The surface this nanobody covered was a mostly helical patch on a putative pterin-4-alpha-carbinolamine dehydratase from a Marinimicrobia bacterium. It mixed aliphatic side chains with polar and charged ones and ran out into neighbouring loops.

Target sequence: MSCLSENEIQDRLLELNGWNFNENAVRKTFTFETYMESIGFINRLAEIAEEANHHPDMVVGWCRIDVAFTSHDQGGVTLACIQMAKAAESVL

Starting nanobody: EVQLVESGGGVVQPGGSLRLSCAASGFTISSYFMYWYRQAAGIERELIASIFPRGFTLYVDSVKGRFTISRDNSENTMYLQMNSLRAEDTGLYYCASARSGDDLSADEIEYWGQGTLVTVSS

This is the structural model for those sequences.
């Protein structure tokens, strides 16, 4: 419900590999050996995001997916954003 | 009336196992996000495991690989299998449910159980 402070965000990101907080979102770039592996990742993450009603912004490059989570409704990073970042890691 | 009732807590030695149960009544658990929270003395409740309506599961790093969340929809019951228990796992364990995975704040947790105590001590 409420946005986390930057200190709270950084503390929680210590448990995650490669995520950073910038531009009011938690972000990570994922790279893959093949393009279809990256598309598979997108599809698996999308299924979970749709169920949770909490969707990432994604930039799709060649074997590279930039993922960002923020709450547009709350205007910042919430606990749900951190949960979704963990979900992205679990579907790799 | 909606109720969540935890059971299965107890005293166990380090390295031991416990299985917690969360029996739900008044709603269908497979339609809800179901959670286990843990509260050690003097600190806030910590979300440790989640199971989504479709069965997707998430864990915090401190329990991943040791704890398994599951459910039996025919029994309307959620479980937490806790293996390789450590002293730092001591605390009150709560089950919780919500209709949405978007908010994990106390305001968005629709139902809480009463808690079951797990003590890990030598």
């Amino acid at each position: 419900m409420s946005c986390l402070s930057e200190n709270e965000i950084q503390d929680r990101l210590l448990e995650l590999n490669g995520w950073n907080f910038n531009e009011n979102a938690v972000r990570k770039t994922f790279t893959f050996e093949t393009y279809m592996e990256s598309i598979g990742f997108i599809n698996r993450l999308a299924e979970i995001a749709e169920e949770a009603n909490h969707h990432p912004d994604m930039v799709v490059g060649w074997c590279r997916i930039d993922v960002a989570f923020t709450s547009h409704d709350q205007g910042g990073v919430t606990l749900a954003c951190i949960q979704m970042a963990k979900a992205a890691e679990s579907v790799l | 009336e909606v109720q969540l009732v935890e059971s299965g807590g107890g005293v166990v030695q380090p390295g031991g196992s416990l299985r917690l149960s969360c029996a739900a009544s008044g709603f269908t658990i497979s339609s809800y996000f179901m959670y286990w929270y843990r509260q050690a003395a003097g600190i806030e409740r910590e979300l440790i495991a989640s199971i989504f309506p479709r069965g997707f599961t998430l864990y915090v790093d401190s329990v991943k690989g040791r704890f398994t969340i599951s459910r039996d929809n025919s029994e309307n019951t959620m479980y937490l299998q806790m293996n390789s228990l450590r002293a730092e796992d001591t605390g009150l364990y709560y089950c919780a449910s919500a209709r949405s995975g978007d908010d994990l704040s106390a305001d968005e947790i629709e139902y809480w159980g009463q808690g079951t105590l797990v003590t890990v001590s030598s």

Nobody measured affinity here, so every structure and binding outcome below is a computed prediction. Numbering is sequential along each chain, with no antibody scheme. Each design was made from the best one so far, the parent sequence, and compared with it.

The first design was L104D, at a CDR3 leucine that rested against the target's Leu79 and Gln83. Once it was introduced, the nanobody became a far weaker predicted binder, with no dependable bound pose. The likely problem was that aspartate gave up hydrophobic contact and put a charge, which is costly to strip of water, beside a target leucine.

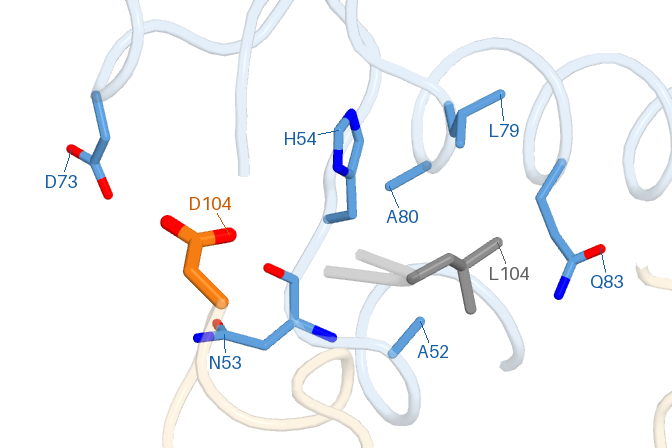
L104D overlaid on the parent pose near target Leu79, Ala80 and Gln83, with the old side chain gray, the new one orange and target residues blue. Only one of the repeated predictions is pictured each time, with dashes for its possible hydrogen bonds; the description keeps to bonds found in a majority of the models.

R54Y replaced a CDR2 arginine that lay against target Glu51 and made a backbone hydrogen bond to it. Introducing it sharply decreased predicted affinity and left the binding mode uncertain. A rigid aromatic ring may have fitted this turn poorly, and it offered the glutamate no positive charge in compensation.

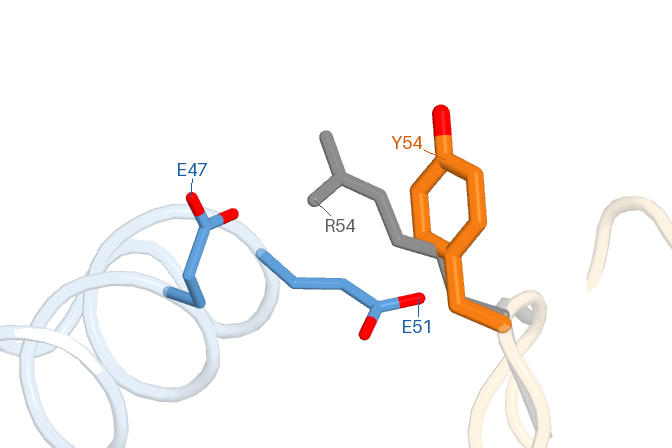
R54Y overlaid on the parent pose beside target Glu47 and Glu51.

Next the binder was altered by F33T+D102H+E108L. Its Phe33, in CDR1, covered target Glu51 and Ala52. In CDR3, Asp102 hydrogen-bonded to target His54 while sitting near the like-charged Asp73, and Glu108 had no lasting contact. The modelled grip was greatly loosened, and no clear pose emerged. Losing either the ring or the hydrogen bond could have done it.

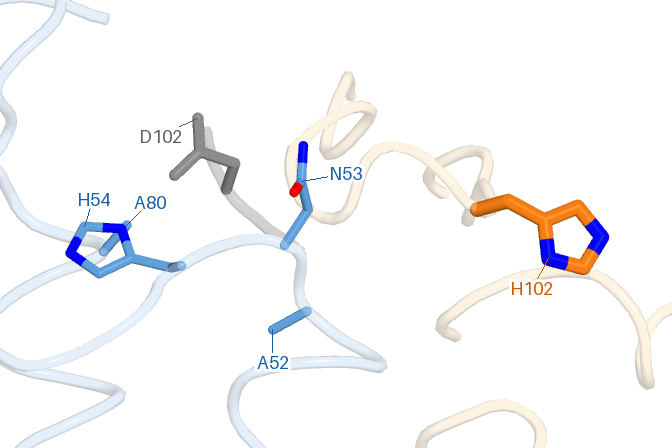
D102H overlaid on the parent pose near target Ala52, Asn53 and His54.

F52P changed the CDR2 phenylalanine lying across target Ile48 and Glu51. With it, computed binding came out much weaker than for the parent sequence, and the nanobody could not be placed reliably. Proline probably failed to cover the isoleucine as the ring had, and may also have distorted the backbone.

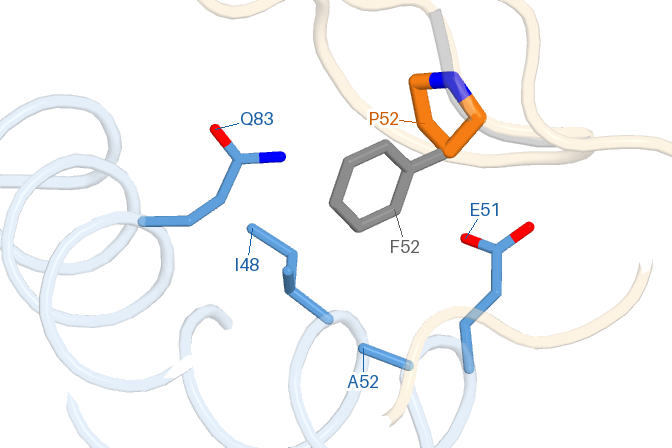
F52P overlaid on the parent pose near target Ile48, Glu51 and Ala52.

F52R+P53R+R54N rewrote three consecutive CDR2 residues, all touching target Glu51, with the phenylalanine also reaching target Ile48. Predicted affinity for this variant went down steeply, and its pose was unresolved. Arginines near a glutamate can look attractive, but any attraction apparently did not make up for disturbing the ring and turn that fitted against it.

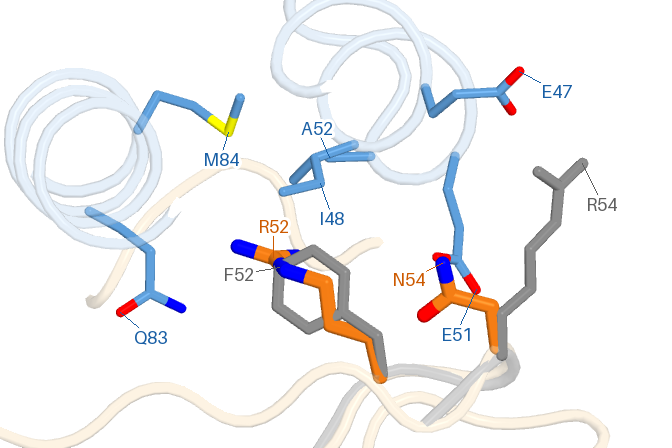
R54N and F52R overlaid on the parent pose near target Glu47, Ile48 and Glu51.

P53K+R54H+L104Y edited two loops. The binder's Pro53 and Arg54 had leaned on target Glu51, and its Leu104 on target Leu79 and Gln83. When introduced, the set severely impaired predicted binding and gave no trustworthy complex. A more flexible CDR2 turn or crowding by tyrosine might have been responsible, but the effects could not be separated.

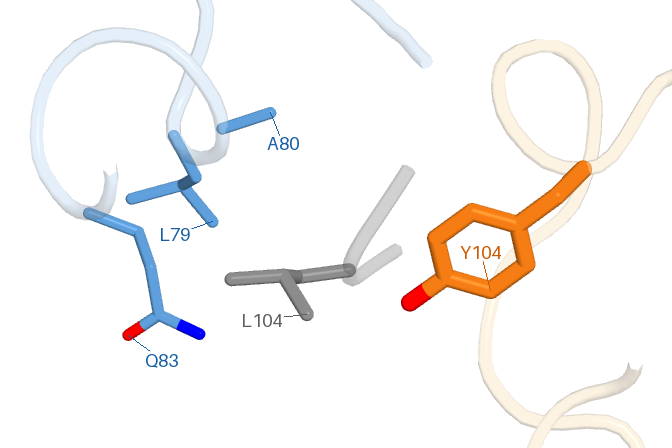
L104Y overlaid on the parent pose beside target Leu79, Ala80 and Gln83.

P53K+L58Q+G101M again replaced the proline next to target Glu51. It also changed binder Leu58, which lay along target Gln83, Lys86 and Ala87, and binder Gly101, which grazed target Ala52 and Ala80. With these in place, the nanobody was expected to be a much weaker binder, and its position was doubtful. Each edit carried a plausible cost: less rigidity at 53, polarity at a hydrophobic contact at 58, and bulk at 101.

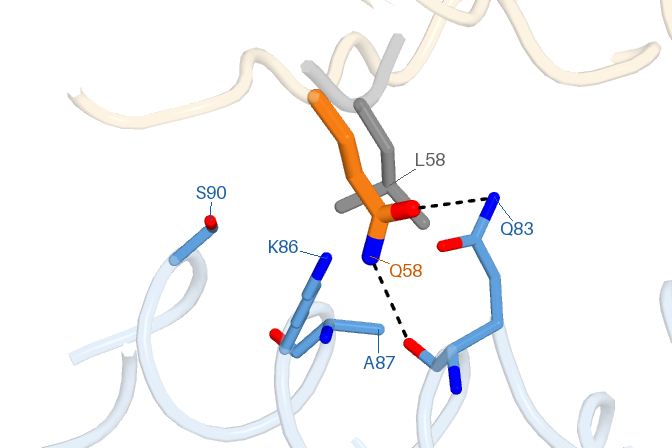
L58Q with target Gln83, Lys86, Ala87 and Ser90.

F33L+F52D+S100F replaced both binder phenylalanines flanking target Glu51, along with a CDR3 serine that only brushed target Ala52. Introducing them cut computed affinity heavily, leaving no credible pose. Aspartate at 52 was a natural suspect, since it would face an isoleucine and a like-charged glutamate, although it was never tested alone.

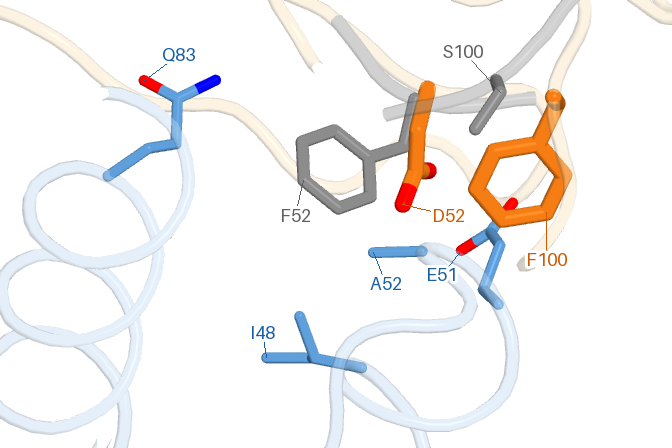
F52D and S100F overlaid on the parent pose near target Ile48, Glu51 and Ala52.

The parent sequence, still the starting nanobody, was then altered by D103R, at a CDR3 aspartate in only marginal contact with target Ala80. Its predicted grip was greatly tightened. The new Arg103 formed a salt bridge with target Asp73 and settled against target Gln74. Reversing the charge probably let an acidic stretch of CDR3 pair with an acidic target loop, helped by arginine's reach. This design became the parent sequence.

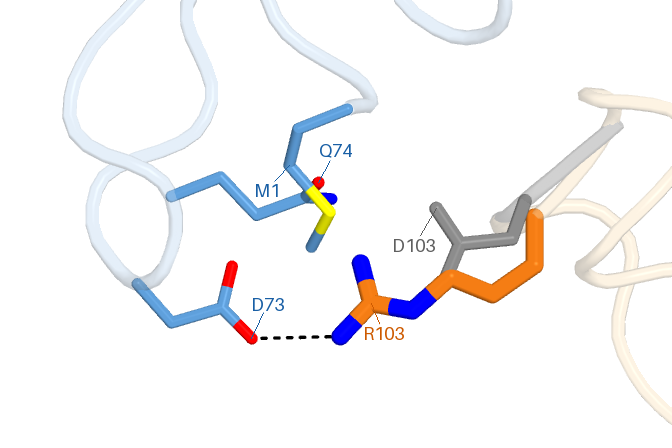
D103R with target Met1, Asp73 and Gln74.

R103L exchanged that arginine, with its contacts to target Asp73 and Gln74, for leucine. Binding came out far weaker in the prediction, with no well-defined complex. Leucine cannot form a salt bridge, and a purely hydrophobic side chain presumably suited this polar loop badly.

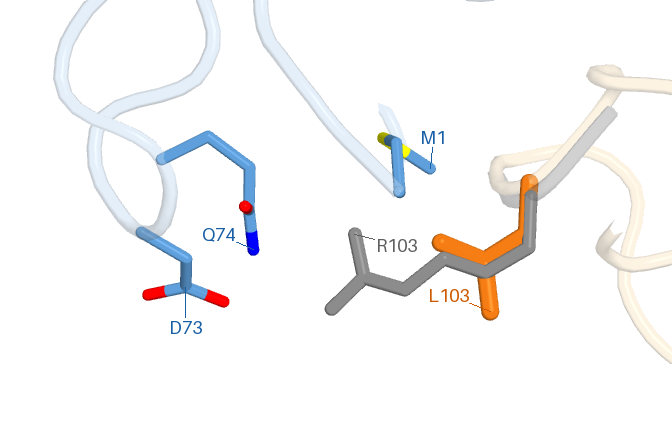
R103L with target Met1, Asp73 and Gln74.

R54S+F56V+S100N came next. In the current parent sequence, binder Arg54 had a salt bridge to target Glu47 as well as its Glu51 contacts. Binder Phe56 spread over target Ile48, Ala87, Ser90 and Val91, while binder Ser100 skimmed target Ala52 and Asn53. Predicted affinity went up, and all three edits were carried forward.

Ser54 kept the backbone hydrogen bond to target Glu51 and added another hydrogen bond to it, Asn100 nestled against target Asn53, and Val56 only just reached target Ile48 and Ser90. Elsewhere, binder Leu47 met target Leu79, and binder Tyr59 and Asp61 gained backbone hydrogen bonds to target Lys86 and Glu15, respectively. Smaller CDR2 side chains may have let the nanobody seat more closely, outweighing the lost salt bridge and ring, but no single edit could be credited.

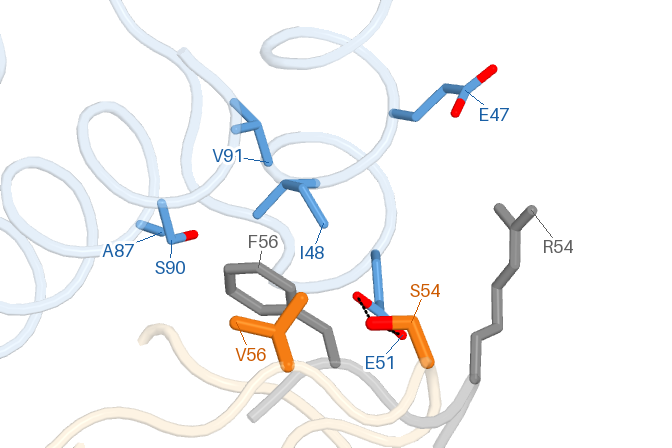
F56V and R54S with target Glu47, Ile48, Glu51, Ala87 and Ser90.

F33V+G101K+E108K changed the binder ring over target Glu51 and Ala52, plus two CDR3 residues. By now Gly101 shared a backbone-to-backbone hydrogen bond with target Ala52, and Glu108 hydrogen-bonded to target Ser2. Together the edits badly impaired modelled binding, and no convincing pose remained. Valine may have covered too little surface, or lysine may not have fitted where the two backbones met.

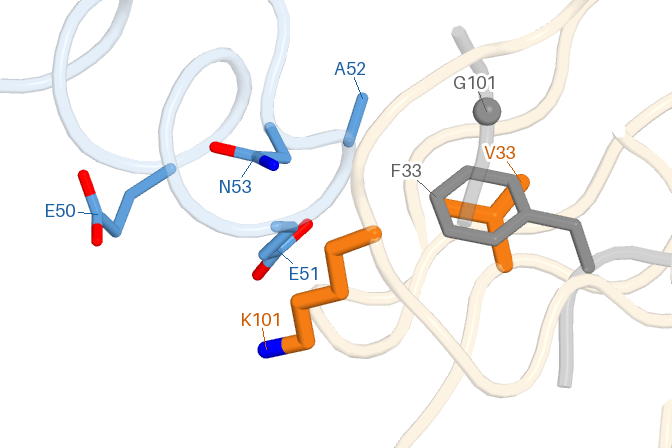
F33V and G101K with target Glu51, Ala52 and Asn53.

F52R was then tried alone, at the binder ring now touching target Ile48, Glu51 and Ala87. Once it was introduced, the predicted binder became far weaker and lacked a settled orientation. Taken with the proline result, this suggested that the spot needed broad nonpolar coverage more than a charge partner for the glutamate.

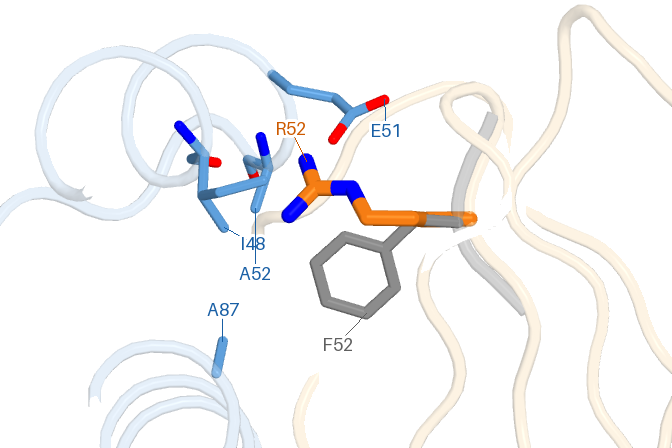
F52R overlaid on the parent pose near target Ile48, Glu51 and Ala87.

R103N put a short, neutral amide in place of the binder arginine that engaged target Asp73 and Gln74. Introducing it decreased expected affinity. Asn103 held no persistent contact, and binder Glu108 lost its hydrogen bond to target Ser2. Polarity alone seemed insufficient: of the four residues seen at 103, the one combining length and positive charge did best.

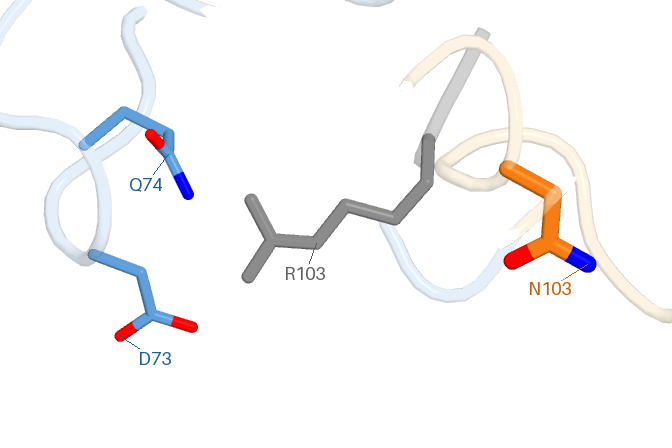
R103N with target Asp73 and Gln74.

CDR3 was next altered by N100S+D102G+E108S. Asn100 had rested on target Asn53, Asp102 had bonded backbone to backbone with target Ala52, and Glu108 had hydrogen-bonded to target Ser2. The computed grip was thereby much loosened, with the pose too uncertain to read. Glycine can still make backbone hydrogen bonds, but it may have left the loop too mobile while the other edits trimmed its contacts.

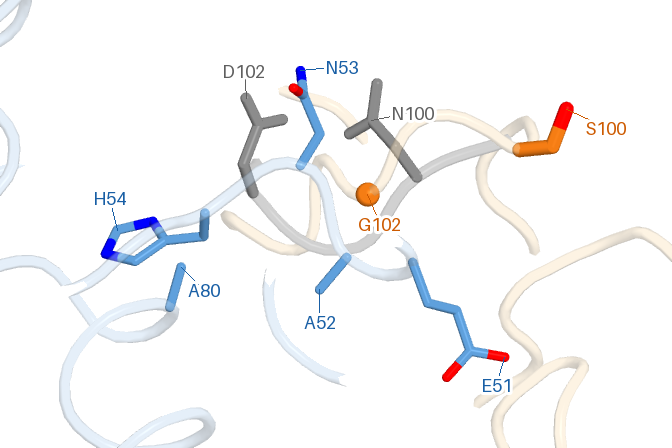
D102G and N100S overlaid on the parent pose near target Ala52, Asn53 and His54.

L58T shortened the CDR2 leucine lying along target Gln83, Lys86 and Ala87. With it, predicted binding came out weaker than for the parent sequence. Thr58 hydrogen-bonded to target Gln83 and still touched the other two, and binder Val56 picked up target Ala87. The new hydrogen bond, which had to compete with water, was probably worth less than leucine's nonpolar surface.

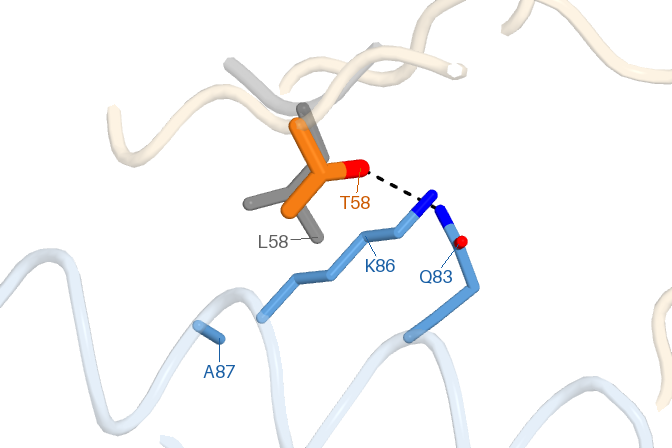
L58T with target Gln83, Lys86 and Ala87.

D107P edited a CDR3 aspartate with no stable target contact. Predicted affinity for the variant dropped a long way. Pro107 made no stable contact either, and binder Asp61, in the framework, lost its backbone hydrogen bond to target Glu15. The contacts did not explain so large a drop, though proline may have reshaped the loop.

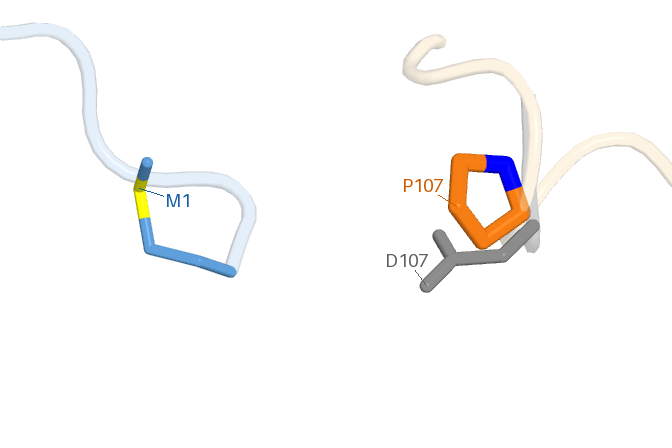
D107P with target Met1.

L104V trimmed the CDR3 leucine that now touched target Leu79, Ala80 and Gln83. When introduced, it improved predicted binding and was kept. Val104 stayed against target Leu79 and Ala80 but gave up Gln83, so added contacts did not account for the gain. Perhaps the compact, beta-branched side chain fitted more easily while preserving the hydrophobic character that aspartate had removed.

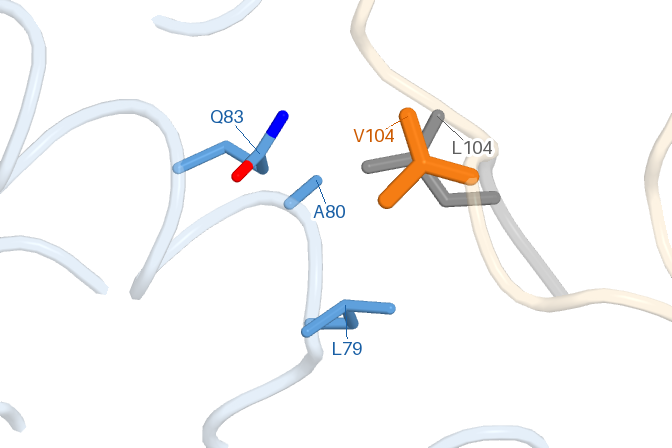
L104V with target Leu79, Ala80 and Gln83.

That design was the best overall. It carried R54S+F56V+S100N+D103R+L104V, had a confidently modelled interface, and was predicted to bind far better than the starting nanobody.

Final sequence: EVQLVESGGGVVQPGGSLRLSCAASGFTISSYFMYWYRQAAGIERELIASIFPSGVTLYVDSVKGRFTISRDNSENTMYLQMNSLRAEDTGLYYCASARNGDRVSADEIEYWGQGTLVTVSS

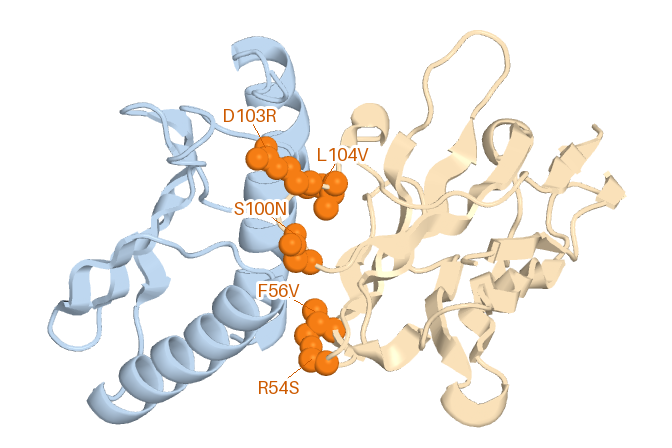
The whole final complex, with the target pale blue, the binder pale orange and side chains that differ from the start as orange spheres.

For a binder against this surface, the predictions favored nonpolar coverage of the helices. That meant binder Phe52 over target Ile48, Glu51 and Ala87, binder Leu58 along target Gln83, Lys86 and Ala87, and a compact hydrophobe such as valine at 104 against target Leu79 and Ala80. Binder Phe33 also looked worth keeping, although it was only ever changed alongside other residues. At the loop bearing target Asp73, they favored a long, positive side chain, supplied by binder Arg103.

Around those anchors, the predictions favored the binder's small Ser54 and Val56 together with Asn100, as a set, and a CDR3 whose Gly101 and Asp102 could meet the backbone of target Ala52. They went against charge or proline at binder position 52, tyrosine at 54, threonine at 58, leucine or asparagine at 103, aspartate at 104, and proline at 107, even though that position had no lasting contact with the target.